Shaping a nanobody against a GGDEF domain-containing protein

This site posed a problem of mixed chemistry: greasy and aromatic side chains lay beside acids and amides on a largely helical surface. A binder had to cover the nonpolar parts without leaving buried polar groups short of partners. The target was a GGDEF domain-containing protein from an Actinomycetes bacterium, possibly one domain of it, and the binder was a nanobody. All structures and binding outcomes here came from evaluating computer-built interfaces, not from measurement.

Target sequence: MKNITEIQNAIYFVNDGETDLLTGSMSPNLFNQFVRRDAELADRNGTKLAIISVKIKINELVPSEILDNQINTITSDVESLLIKLSFQLSKAIRQSDCLARTSKLGFWILVTYENINNLEVLISRILEKTSIPTVINFIPRSGNQTQLSWYENIDNSHFN

Starting nanobody: EVQLVESGGGLVQAGDSLRLSCTASGRTSNIRYMAWFRQAPGKEREFVSVIFWQYLVGDYADSVRGRFSISADSAKNTVYLQMNSLKPEDTAVYYCAVLEGRPGRNPLDARNYDHWGQGTQVTVSS

Modelled complex:
Amino acid sequence: MKNITEIQNAIYFVNDGETDLLTGSMSPNLFNQFVRRDAELADRNGTKLAIISVKIKINELVPSEILDNQINTITSDVESLLIKLSFQLSKAIRQSDCLARTSKLGFWILVTYENINNLEVLISRILEKTSIPTVINFIPRSGNQTQLSWYENIDNSHFN
Amino acid sequence: EVQLVESGGGLVQAGDSLRLSCTASGRTSNIRYMAWFRQAPGKEREFVSVIFWQYLVGDYADSVRGRFSISADSAKNTVYLQMNSLKPEDTAVYYCAVLEGRPGRNPLDARNYDHWGQGTQVTVSS
């Protein structure tokens, strides 16, 4: 008998330094460069930045009992859903937004906003355009917060 | 257990560059941060640079920011520290360290690190 951890371990998560090879979204490395650039600009002109974290609720997508002979099929099904989610997200976000695959089950979206209403509209559009069960978190950048500290806050939101 | 092997240290002149590497082996599936610390004779061990392993984002001590660059090869479980424009005050033993997958521990604080390499000497002469 296998568990969800074994499915997560099998999920394809490889990039060529710029592009995630499963989904076509940005690699973490390319995303980091855009975050650095946008943070420097934001510090100069007062622009507000946030990262929206979108993670598949894998527990809602796979059987509670997983047999050894099901691993490949379930993994492939989850990978197909990641491809679909990436496409849906790319259609929901603006051209100025950056979409990256940052984990086996999840994506980060770098956004600018002026006020909370602008962000609520964007989150609503993401929810309308995506059909897959996901957890969505939003973590604004605080002042001149370092990129590592900001990323730690985003990552910590995934642990409840 | 995680084992860390550093390499790349040596004797150089001020203004030169060096590249340190550190390879993690053993039970590496739970690495959260990999970092470089250094200790000069008669001084406390101090933070140099860290990389958040999952996201490949780094940070630096102010004394090295703009001169040093941290990077990683995830497939090889290897972190690199590119040290440019070296100064005599960079002379120290450089240690690689791993902080394992517990959220909330400050990665700039040496006391939070779970595994340490043996260190590699960097000497910068004027």

Residues are numbered sequentially along each chain, not by an antibody scheme. Each mutation was made in the working design, the best so far, and compared with it.

Design 1. Y55F, in CDR2, was strongly disfavored by the calculation. The tyrosine had packed against target T102, W108, Y151 and D155, hydrogen-bonding to D155 and, through its backbone, to N32. With phenylalanine, no reliable binding arrangement emerged. Only the hydroxyl had been removed, which suggested that its bond to D155 was important.

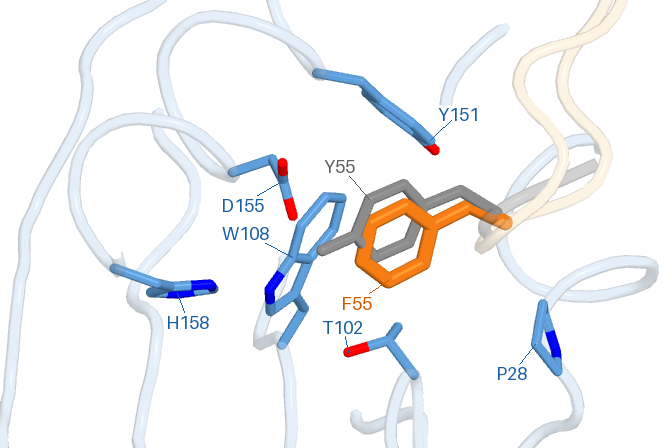
Y55F laid onto the earlier pose near target T102, W108, Y151 and D155, with the old side chain gray, the new one orange and target residues blue. Here and below, any dashes link polar atoms that lie close in one sampled model; the text counts only contacts that most of the models share.

Design 2. Y55K came out far behind in the prediction. Lysine could in principle pair with target D155, but the model could not place this binder with confidence. A flexible chain was probably a poor substitute for a ring lying against target W108 and Y151.

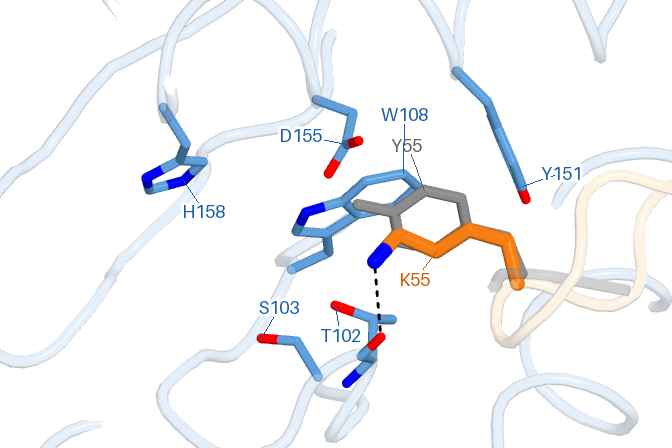
Y55K with target W108, Y151 and D155.

Design 3. P103G, in CDR3, was predicted to strengthen binding. Proline had rested on target F159, whereas glycine made no lasting contact, and the neighboring binder residue R102 gained a salt bridge to target D155. A more flexible backbone may have let the loop settle differently. This became the working design.

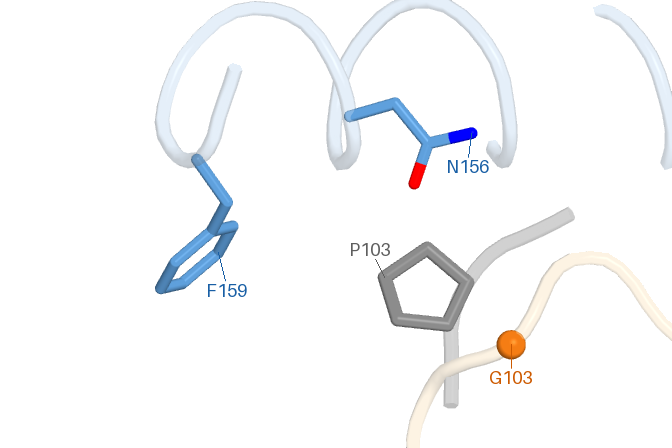
P103G with target N156 and F159.

Design 4. L56Q, in CDR2, left predicted binding about the same. Glutamine kept the backbone hydrogen bond to target N32 and added packing and a hydrogen bond with N29. Such a bond may simply have replaced one to water. Leucine was retained.

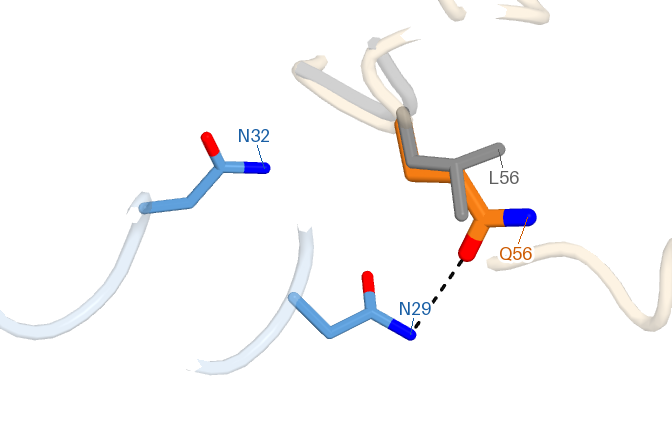
L56Q with target N29 and N32.

Design 5. The calculation disfavored V57N, also in CDR2. Valine had nestled against target Q147, L148 and Y151; asparagine instead met P140, with the nanobody docked differently. A polar amide seemed ill suited to the original, mostly nonpolar patch.

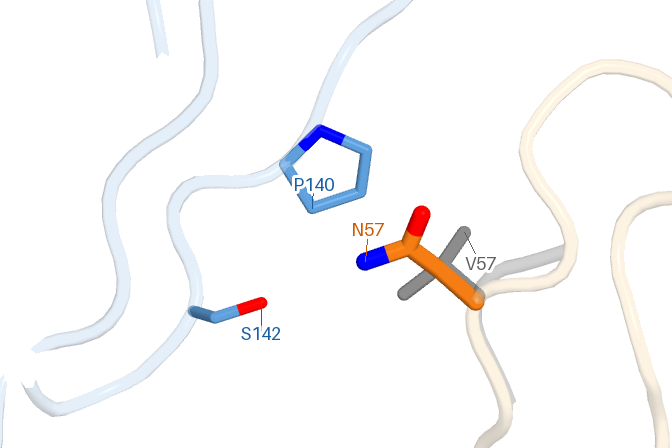
V57N with target P140 and S142, the old binder laid onto the new pose.

Design 6. R111E, in CDR3, came out level in the prediction and was not kept. Neither side chain engaged the target consistently, which probably explained why even a charge reversal mattered so little.

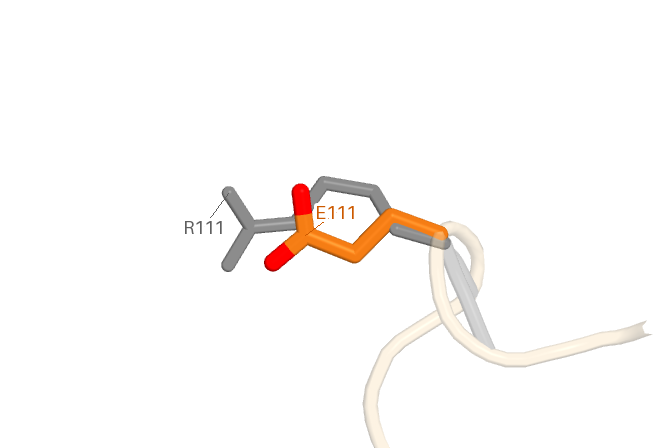
R111E, with no target residue near enough to draw.

Design 7. G58F, in CDR2, made no appreciable difference to predicted binding. Glycine had only grazed target L148, and phenylalanine merely brushed L148 and R36. The ring apparently found no pocket to fill, and glycine stayed.

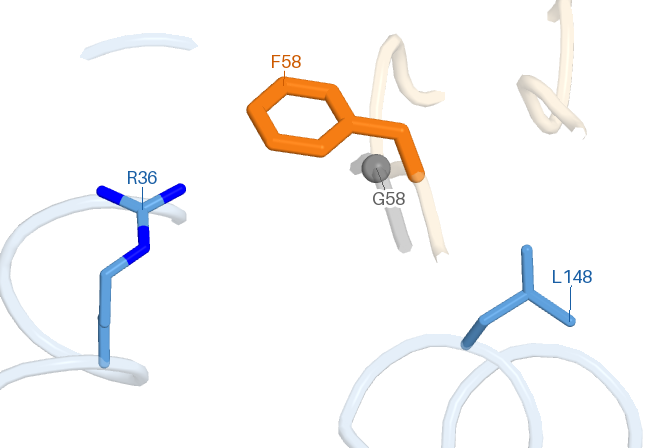
G58F with target R36 and L148.

Design 8. Q54L was predicted to weaken binding greatly. This CDR2 glutamine had hydrogen-bonded to the backbone of target T102, while leucine made only glancing contact with T102 and D155. Its similar bulk could not supply the bond, and may have left the target backbone without a partner.

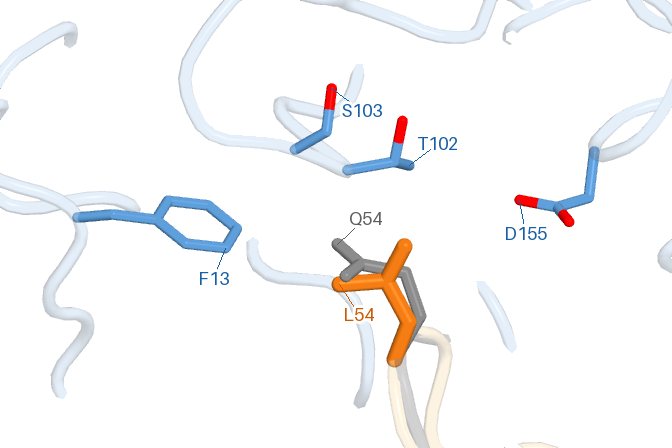
Q54L with target F13, T102, S103 and D155.

Design 9. F52R, in CDR2, fell far behind in the prediction. Phenylalanine had lain across target L148, Y151, E152 and D155. Despite those two acids, arginine ended up in a different pose, hydrogen-bonding to target N137 and packing on F138. The original spot seemed to need a nonpolar face more than a complementary charge.

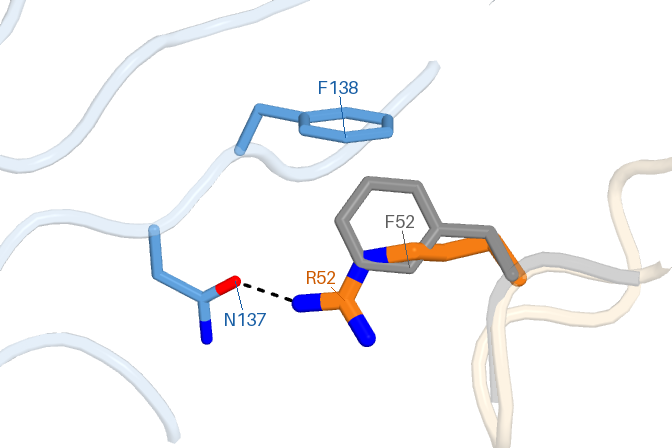
F52R with target N137 and F138, the old binder laid onto the new pose.

Design 10. R102V, in CDR3, was neither favored nor disfavored by the calculation. Arginine's salt bridge to target D155, hydrogen bond to N156 and packing on F159 all vanished, and valine formed nothing stable in their place. The contacts did not explain this tolerance, which cast doubt on the salt bridge as the source of the gain in design 3. Arginine was retained.

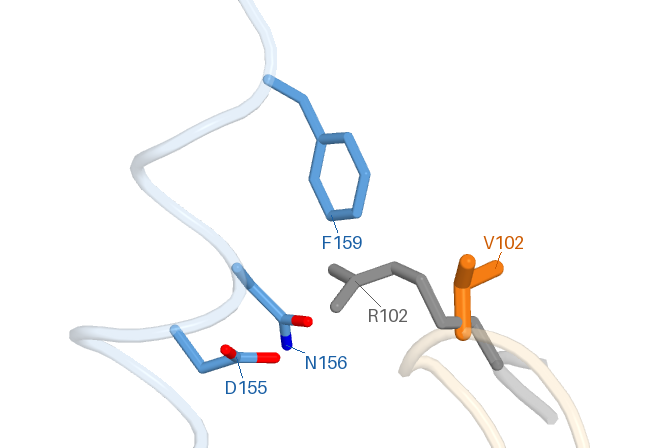
R102V with target D155, N156 and F159.

Design 11. The calculation strongly disfavored Y33I, in CDR1. Tyrosine had packed on target L148 and hydrogen-bonded to E152, and with isoleucine no dependable pose was found. Because both ring and hydroxyl had gone, this design alone could not show which mattered.

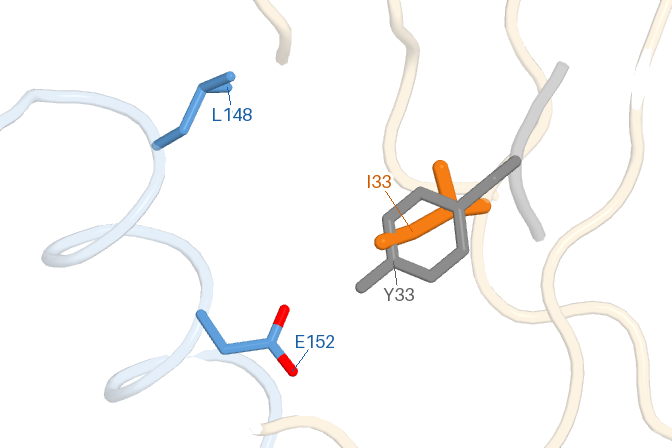
Y33I with target L148 and E152.

Design 12. V57T was predicted to weaken binding severely. Contact with target Q147, L148 and Y151 again gave way to contact with P140 in an altered pose. Threonine has nearly the shape of valine, with a hydroxyl replacing a methyl, so polarity was the likely cause here and with asparagine.

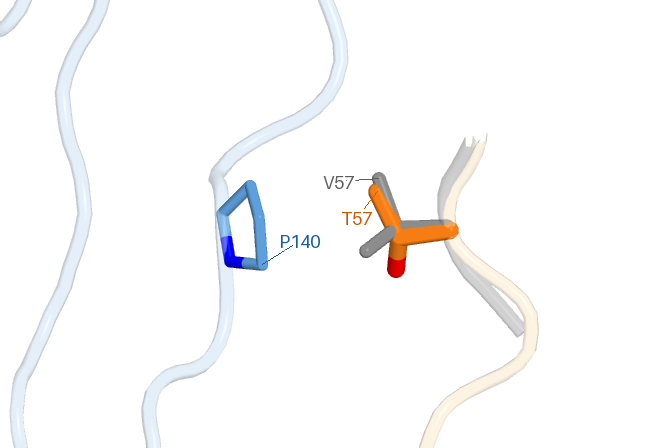
V57T with target P140, the old binder laid onto the new pose.

Design 13. Y33F came out ahead in the prediction and joined P103G in the working design. Phenylalanine kept the packing on target L148 and gave up the hydrogen bond to E152. Taken with the isoleucine result, this pointed to the ring as the useful part; the hydroxyl perhaps cost more to strip of water than its bond repaid.

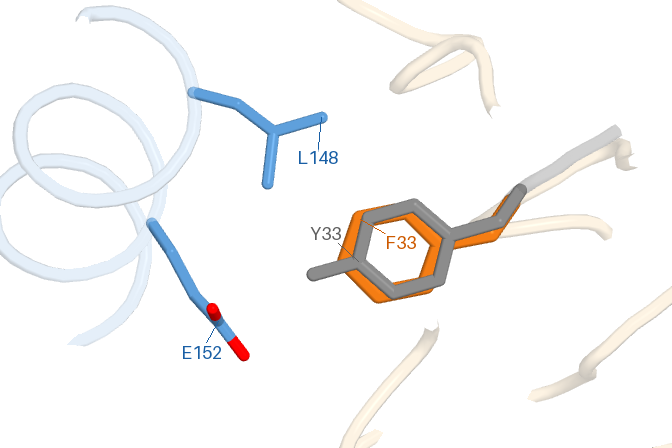
Y33F with target L148 and E152.

Design 14. F52H was heavily disfavored by the calculation. The packing on target L148, Y151, E152 and D155 disappeared, and in a different pose histidine only skimmed I116, E120 and F138. A smaller, polar ring apparently covered this helix face no more successfully than arginine had.

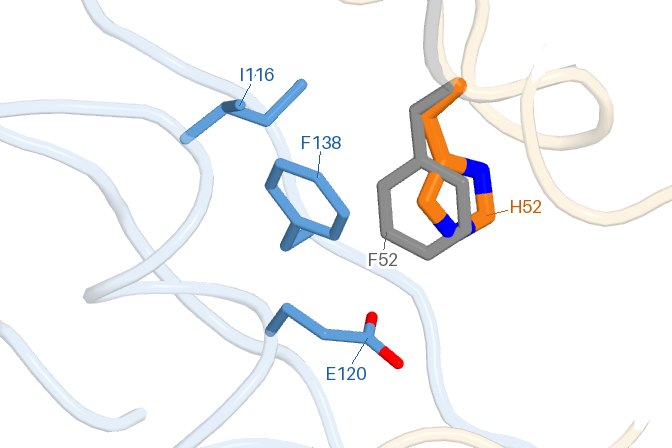
F52H with target I116, E120 and F138, the old binder laid onto the new pose.

Design 15. With Y55R, the nanobody came out well behind in the prediction, and no convincing pose remained. Arginine offers a flat group and hydrogen-bond donors, yet did not reproduce tyrosine's fit among target T102, W108, Y151 and D155. All three substitutions suggested that this position needed ring and hydroxyl together.

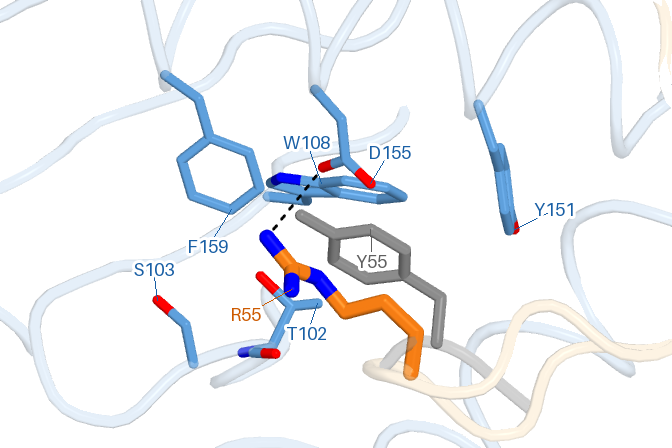
Y55R with target T102, W108, Y151 and D155.

Design 16. F33W was predicted to weaken binding sharply. Phenylalanine had sat against target L148, but the tryptophan variant could not be docked reliably. Aromatic character alone was evidently insufficient, and the double ring was probably too large for the space.

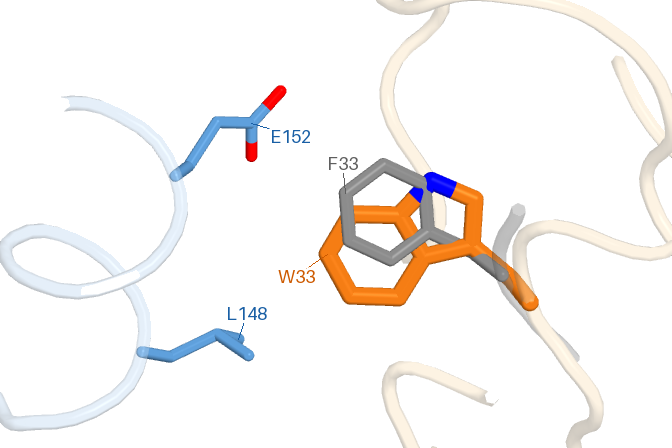
F33W with target L148 and E152.

Design 17. R105H, in CDR3, ran about even in the prediction and was set aside. Both residues made only marginal contact with target E152, so arginine's charge had probably contributed little.

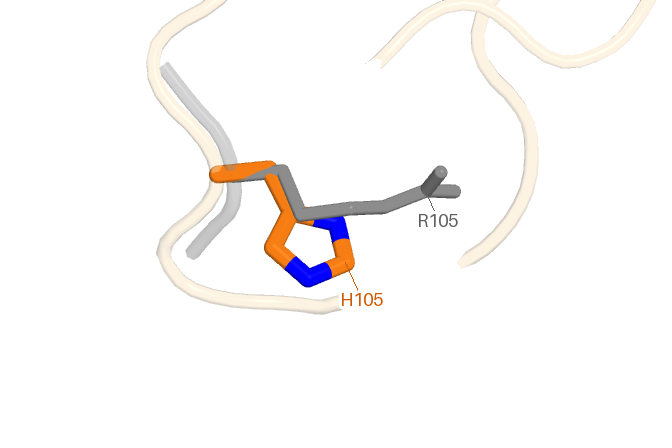
R105H, with no target residue close enough to be shown.

Design 18. V57L was favored by the calculation and was carried forward. Leucine preserved the packing on target Q147, L148 and Y151 and also reached N32. Elsewhere, binder F33 lost its contact with target L148, and binder R102 lost its salt bridge to D155. The longer nonpolar side chain presumably filled its patch well enough to outweigh those losses.

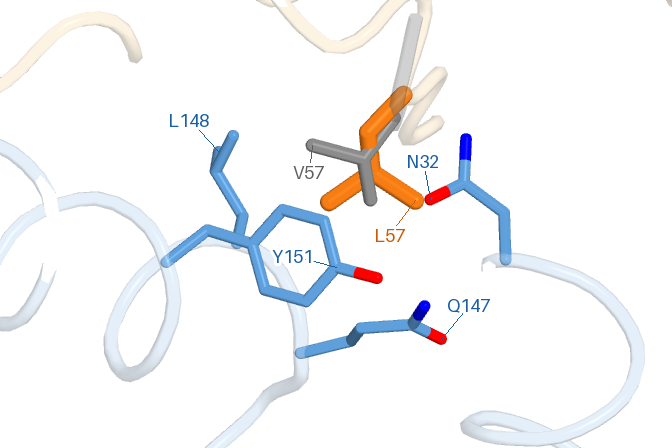
V57L with target N32, Q147, L148 and Y151.

The best design overall carried P103G, Y33F and V57L. It came out far ahead of the starting nanobody in the prediction, with a confidently modelled interface.

Final nanobody: EVQLVESGGGLVQAGDSLRLSCTASGRTSNIRFMAWFRQAPGKEREFVSVIFWQYLLGDYADSVRGRFSISADSAKNTVYLQMNSLKPEDTAVYYCAVLEGRGGRNPLDARNYDHWGQGTQVTVSS

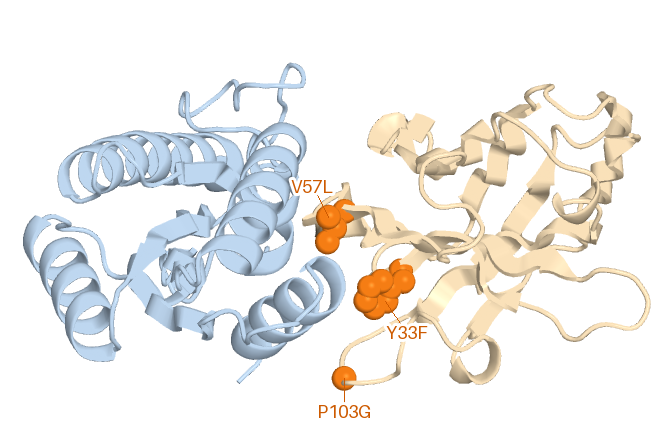
The whole final complex, with the target pale blue, the binder pale orange and side chains that differ from the start as orange spheres.

The predictions favored an interface carried mainly by CDR2. The target's helix face around L148 and Y151 called for nonpolar cover: phenylalanine at binder position 52, and leucine in preference to valine at 57. Two polar anchors accompanied that packing, with binder Y55 bonding to target D155 and binder Q54 to the backbone of target T102. Binder R32 also paired with target D155 and N156, and binder D59 packed on L148, although neither was varied.

Outside CDR2, the calculation preferred phenylalanine at binder position 33 and glycine at 103, even though neither held a steady target contact in the final model. Positions 56, 58, 102, 105 and 111 tolerated the one substitution tried at each, without gain. The predictions argued against polar or charged side chains at 52 and 57, loss of the amide at 54 or of the ring or hydroxyl at 55, and a branched aliphatic residue or oversized ring at 33.